Target, a DcrB-related protein from Dermacoccaceae: MTKPSGWSKASVPNAQISLAIKADAQTDGVFTNLNVTSAPAASGQDVSAYTSAGATQMRQQGATVTPVADRKIGGEDAKGYLVERTYSGAKLAQTQYFVQKGSTVYIATMTSAASQKANADSTMNSILGSWTWTK

Starting design, a 70-residue minibinder: MPPATKEEREEFFKQIDEFLKKLKKRNAKGFIKAIEEIKEEGEKAENIKELKEELGYYQILFDANWFVLQ

A model of the two together, with the target as the first chain:
């Protein structure tokens, strides 16, 4: 995939994080960044179930979680939500999308300062809109 | 870049120790190693601005993903 201008690959401390890229500088105290994690798909579960469970976990952390429009990622159906929270005094907006390919569930998370949500959405849509599996 | 104040350094290491406790409860070995490296670098550095930014990035990364990282 092609990184946005002014972004770099980030070091990742866990093998389940297959992609991590972030802006080189913070805006409003936050590095705008995208990461992709993966986990084995549970038998008898679908993307809707994974998304609902993720939303519950984010709410348990104290965040406000609202649905976002369904989309395609690499031709597969994806569901997601917007997470809004304050972190160390900074207001964050995080959009998470869940998509399954084969036996693996992928979670794509875009994070930015709330003030930068529109720019982050545009960047996330560009990356996920051109997504191909095996990259 | 000005050197970090005593108060800034104390808060930085407090946040590190609190995050390490959280990471150890979940046995997040890769995150533990990364944060211990930040701690070691902070012990040597006069300026901690970039280390604080890196710590914050890892904190956000972990909290967004911990429910799938076990």
């Amino acid at each position: 995939m092609t990184k946005p201008s002014g972004w770099s690959k980030a070091s990742v401390p866990n093998a389940q994080i297959s992609l991590a890229i972030k802006a080189d500088a913070q805006t409003d105290g936050v590095f705008t960044n995208l990461n992709v994690t993966s986990a084995p798909a549970a038998s008898g579960q679908d993307v809707s179930a994974y998304t609902s469970a993720g939303a519950t976990q984010m709410r348990q952390q104290g965040a406000t979680v609202t649905p976002v429009a369904d989309r395609k990622i690499g031709g597969e159906d994806a569901k997601g939500y917007l997470v809004e929270r304050t972190y160390s005094g900074a207001k964050l907006a995080q959009t998470q999308y869940f998509v399954q390919k084969g036996s693996t569930v992928y979670i794509a998370t875009m994070t930015s300062a709330a003030s930068q949500k529109a720019n982050a959405d545009s960047t996330m849509n560009s990356i996920l809109g051109s997504w191909t599996w095996t990259k | 870049m000005p050197p970090a104040t005593k108060e800034e350094r104390e808060e930085f290491f407090k946040q590190i120790d609190e995050f390490l406790k959280k990471l150890k409860k979940r046995n997040a070995k890769g995150f533990i190693k990364a944060i211990e490296e930040i701690k070691e670098e902070g012990e040597k550095a006069e300026n901690i601005k970039e280390l604080k930014e890196e710590l914050g990035y890892y904190q956000i990364l972990f909290d967004a993903n911990w429910f799938v990282l076990q």

The site comprised a face of target strands (including N35, T37, Y87, L92 and I107), flanked by a helix carrying Q57, M58 and Q61 and by loops around P13 and Q26. The binder engaged it mainly through helix 3, with a contribution from helix 2. All structures and binding effects were computed rather than measured. Each variant was compared with the template, the best design at that point.

The binder with G30Y was predicted to be a far weaker hit than the template. G30, in helix 2, had only grazed target P13, and the variant could not be placed reliably. There may have been no room for a tyrosine ring so near this loop.

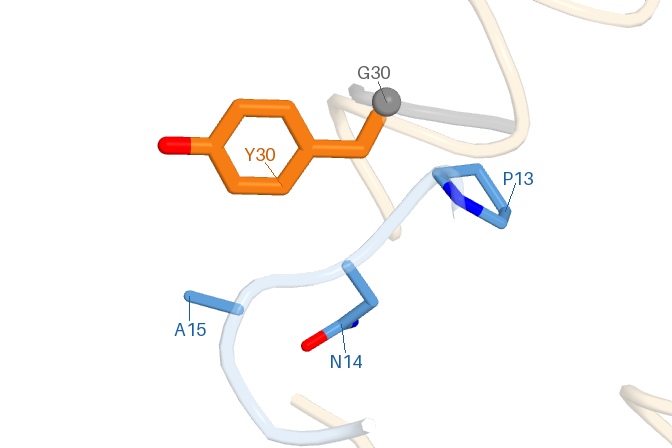
G30Y near target P13, N14 and A15, with the old side chain gray, the new one orange and target residues blue. Dashes in these pictures mark polar contacts in a single prediction; the discussion ignores those that don't recur across predictions.

The L61K variant was predicted to associate far less readily. In helix 3, L61 had rested against target I17 and N35. Lysine gave no dependable pose, plausibly because covering its charge here was costly.

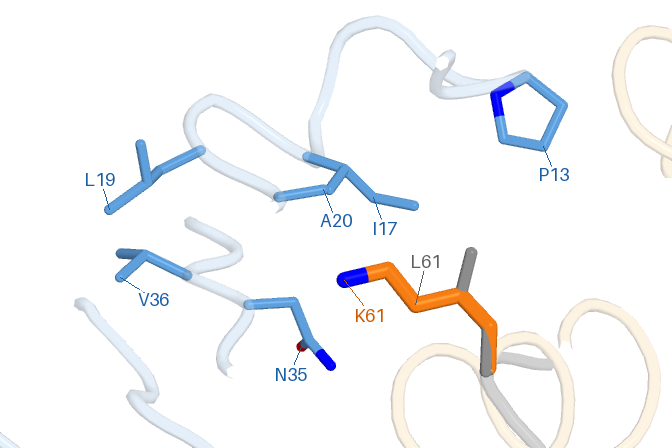
L61K laid onto the earlier design's pose, near target P13, I17 and N35.

G56Q was examined next, and it enhanced predicted binding. The helix 3 glycine had made no lasting contact, whereas glutamine hydrogen-bonded to target Q26 and the backbone of G29. Its amide apparently reached polar partners that glycine could not. This variant became the template.

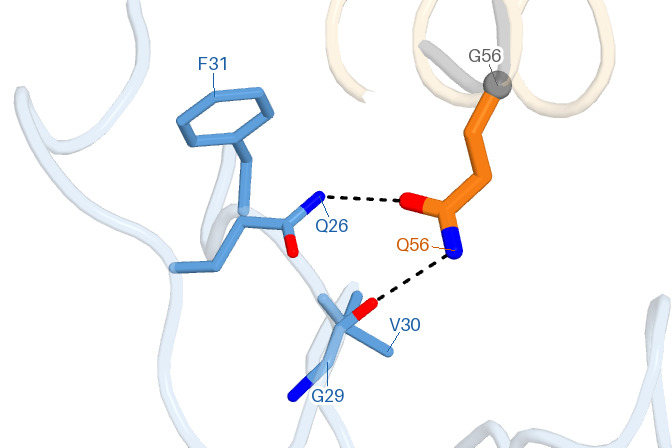
G56Q with target Q26, G29, V30 and F31.

With E53F, the binder was a far weaker predicted hit. The ring kept the glutamate's contacts with target Q26 and F31 and added G29. However, binder Q56 lost its hydrogen bond to target Q26, and binder Q59 lost its backbone bond to target Y87, suggesting that the substitution disturbed neighboring polar contacts.

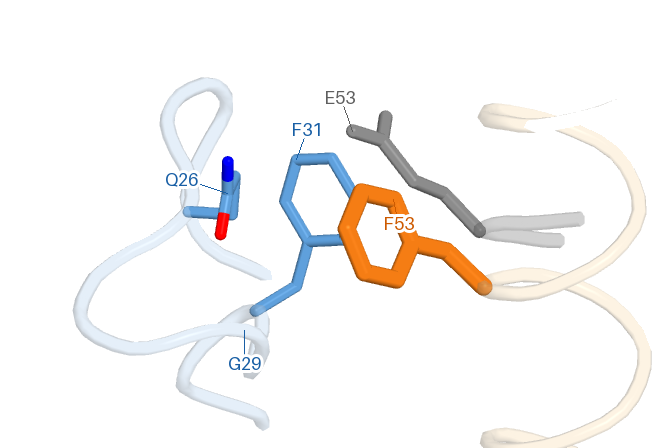
E53F with target Q26, G29 and F31.

The variant combining Q56R, Q59K, I60S and L69N was expected to associate far less readily. Arginine kept the bond to target G29 and reached Y87, A90 and L92, but gave up Q26. K59 lacked the backbone bond to target Y87, S60 traded contact with L92 for a backbone bond to Q94, and N69 left Q16. No single mutation could be blamed.

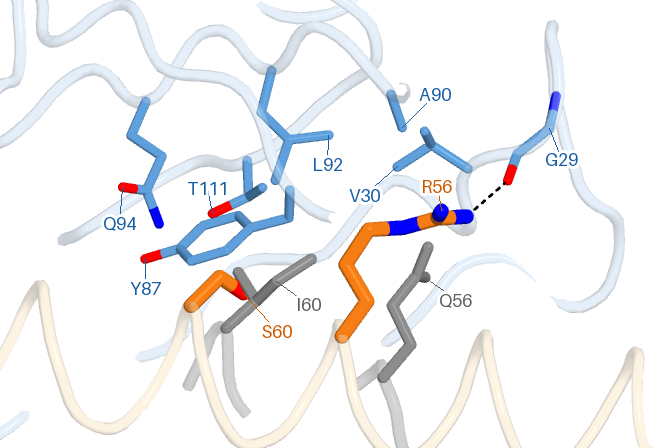
Q56R and I60S with target G29, Y87, A90, L92 and Q94.

Together, E53A, Q59M, A64N and L69I greatly diminished predicted binding. N64 formed hydrogen bonds to target R85 and Q94 in place of alanine's backbone bond to Q96. M59 lost the backbone bond to target Y87, and I69 only brushed N14 and Q16. Although A53 still met target Q26 and F31, binder Q56 lost its hydrogen bonds, so the new polar contacts came with losses elsewhere.

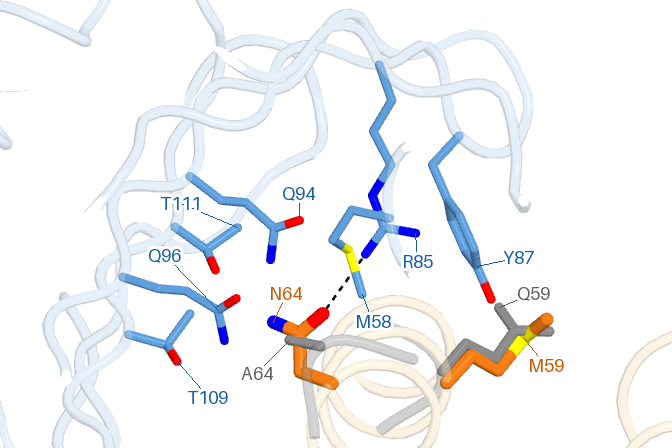
A64N and Q59M with target R85, Y87, Q94 and Q96.

The Q70D binder was predicted to be a hit comparable to the template, which was retained. This terminal residue kept its backbone bond to target Q16 and added one to N14. Because these bonds used the main chain, the side chain probably mattered little.

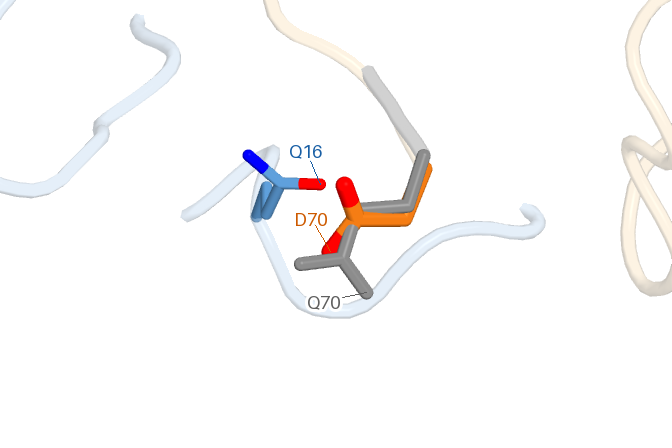
Q70D beside target Q16.

The D63E variant was modelled as associating about as readily as the template and was not adopted. Aspartate had hydrogen-bonded to target Y87 and, through its backbone, to Q61. The longer glutamate only skimmed this area, and the contacts did not explain why that cost so little.

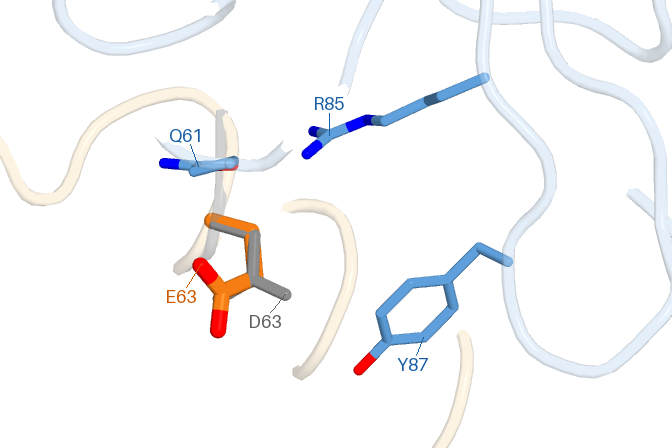
D63E with target Q61, R85 and Y87.

L61T left predicted binding essentially unaffected, and the template stood. Leucine had contacted target P13, I17 and N35, while the smaller threonine made only glancing contact with I17 and N35. Gains elsewhere, including a hydrogen bond from binder Y58 to the backbone of target S11, may have compensated.

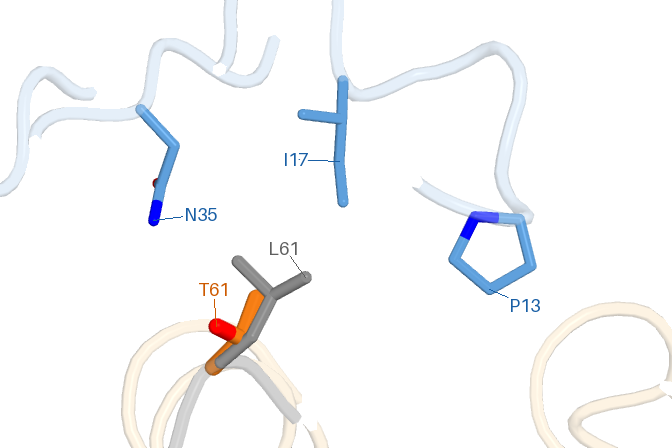
L61T with target P13, I17 and N35.

The binder with L61I was a comparable predicted hit and was not carried forward. Isoleucine sat loosely by target I17, N33 and N35, and the bond from binder Y58 appeared again. The position thus seemed to tolerate uncharged, branched side chains even without a close fit.

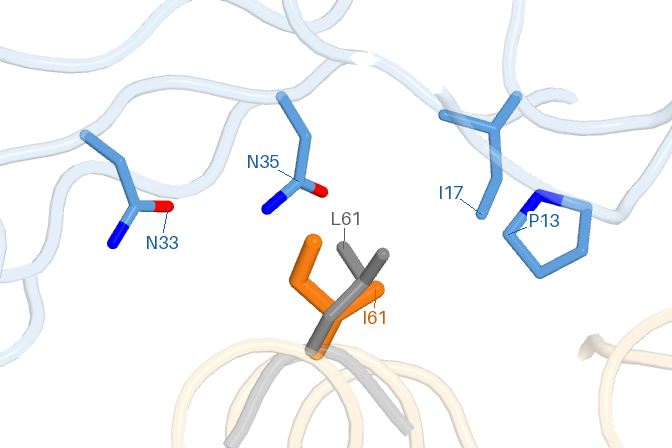
L61I with target P13, I17, N33 and N35.

The L61F variant was predicted to associate more readily and became the template. Phenylalanine retained target I17 and N35 and reached V12 and T37 in place of P13, although binder V68 lost its backbone bond to target Q16. The broad, uncharged ring probably covered this patch more fully than leucine, isoleucine or threonine, without the charge penalty suspected for lysine.

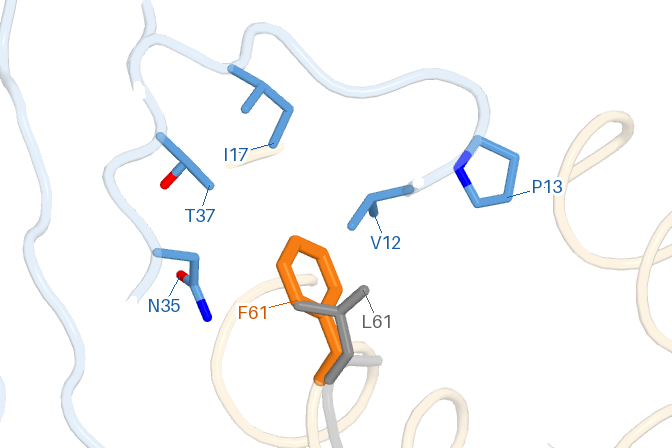
L61F with target V12, P13, I17, N35 and T37.

I60V, N65H, V68E and L69I were then examined together, and they diminished predicted binding. V60 preserved contact with target Y87 and L92, while H65 kept the hydrogen bond to T37 and added one to T109. E68 and I69, however, lost hold of target I107 and A15, respectively. Replacing a nonpolar contact at I107 with a carboxylate was a plausible liability, though it was not tested alone.

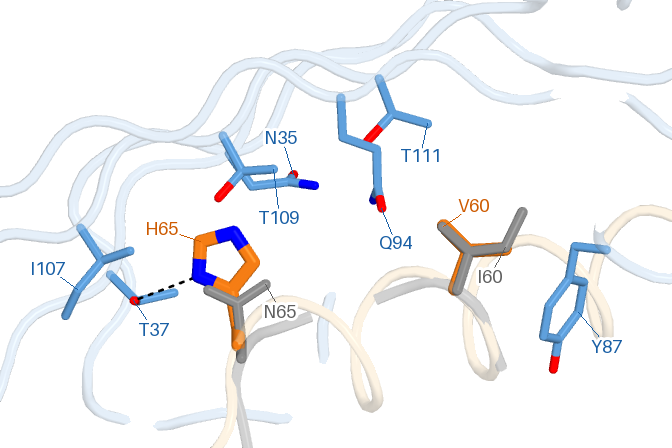
N65H and I60V with target T37, Y87, I107 and T109.

The binder with F31L, A34E, D63S and N65Y was a weaker predicted hit. In helix 2, leucine lost the phenylalanine's contacts with target V12, P13 and N14, while E34 gained a hydrogen bond to S11. S63 bonded to target R85 instead of Y87, and Y65 lay against T37 without asparagine's hydrogen bond. The lost aromatic and polar contacts may have outweighed the gains.

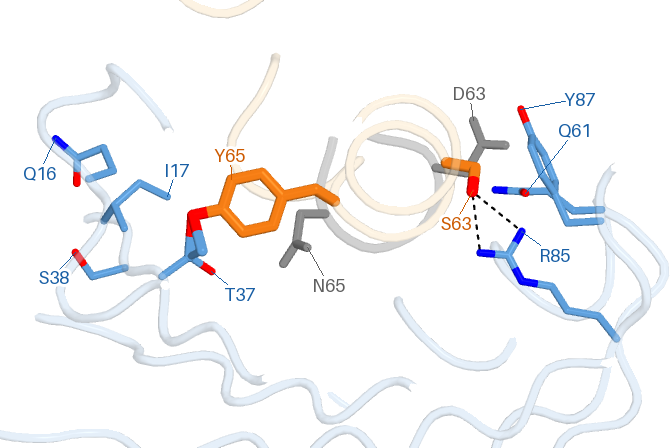
N65Y and D63S with target T37, Q61, R85 and Y87.

The E53D variant was expected to associate less readily. The shorter acid stayed against target F31 and formed its own hydrogen bond to Q26, but binder Q56 lost its bonds to target Q26 and G29. Every replacement of E53 had now coincided with loss of the bond between Q56 and Q26, suggesting that glutamate best accommodated that pairing.

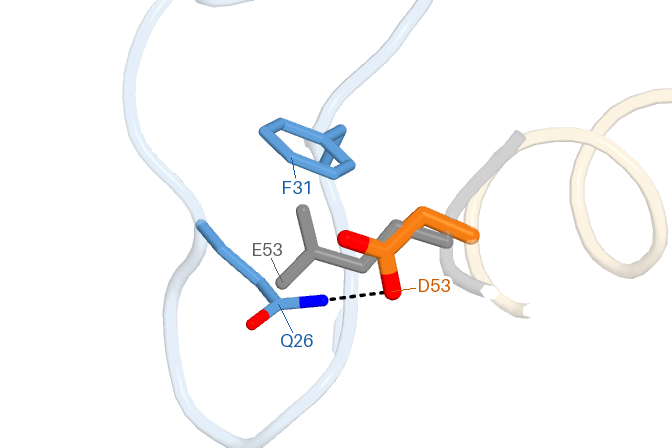
E53D with target Q26 and F31.

A28I, Q59M, I60V and N65A jointly reduced predicted binding. I28, like the alanine before it, scarcely reached target N14, and V60 kept isoleucine's partners. M59 lost the backbone bond to target Y87, A65 lost the hydrogen bond to T37, and binder F31 and Y58 drew away from target P13. Any of these losses could have contributed.

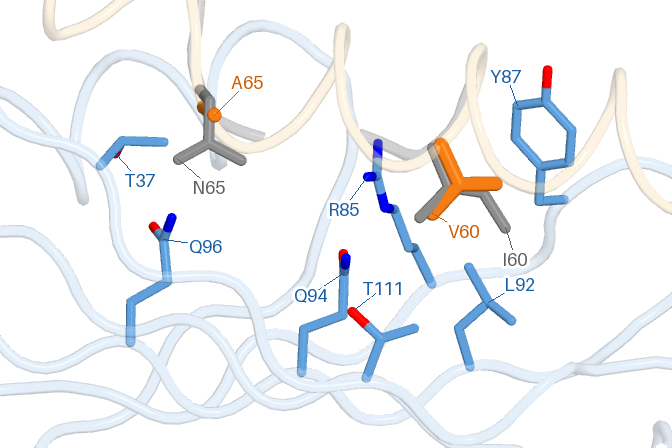
I60V and N65A with target T37, Y87 and L92.

With A34I, E54M, Q59E and V68Y, the binder was a stronger predicted hit and became the template. I34 settled against target S11 and P13, where alanine had only grazed P13. M54 reached target K22 and F31, whereas glutamate had made no lasting contact. E59 hydrogen-bonded to target Y87 in place of glutamine's backbone bond. Y68 kept target I107, added F98 and restored the backbone bond to Q16. Broader nonpolar coverage was a plausible explanation, but the individual contributions were not separated.

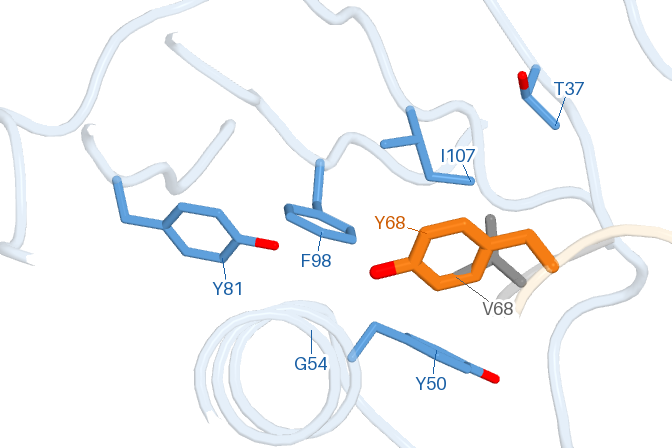
V68Y with target T37, Y50, Y81, F98 and I107.

This design was the best overall. It carried A34I, E54M, G56Q, Q59E, L61F and V68Y, had a confidently modelled interface, and was predicted to bind far better than the starting design.

Final design: MPPATKEEREEFFKQIDEFLKKLKKRNAKGFIKIIEEIKEEGEKAENIKELKEMLQYYEIFFDANWFYLQ

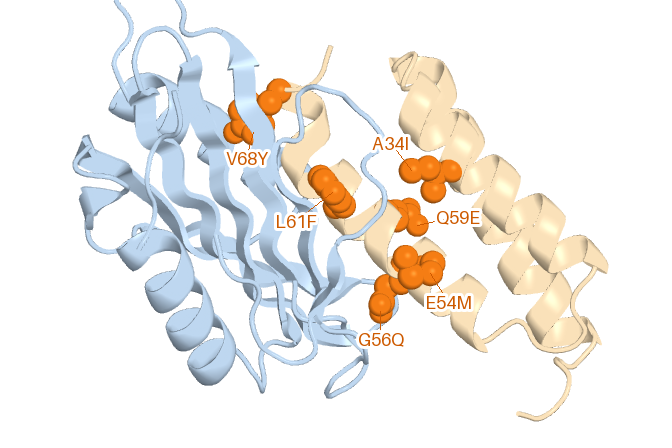
The final complex, with the target pale blue, the binder pale orange and side chains that differ from the start as orange spheres.

Overall, the predictions favored a helix 3 that combined aromatic coverage of the target strands with polar contacts at their edge. The clearest preferences were phenylalanine at binder position 61, against target I17 and N35, and glutamine at 56, bonded to target Q26 and G29, with glutamate kept at 53. Combined mutations gave less certain support for nonpolar I34 and M54, aromatic Y68 against target F98 and I107, and E59 as a hydrogen-bond partner for target Y87. Binder F31, I60 and N65 remained at the interface and were replaced only in combinations that fared worse, while Y57 lay against target A10, K22 and N33 but was never varied. Positions 63 and 70 tolerated the acidic replacements tried. The predictions disfavored a bulky ring at 30, lysine at 61 and changes at 53 that disrupted the bond between binder Q56 and target Q26.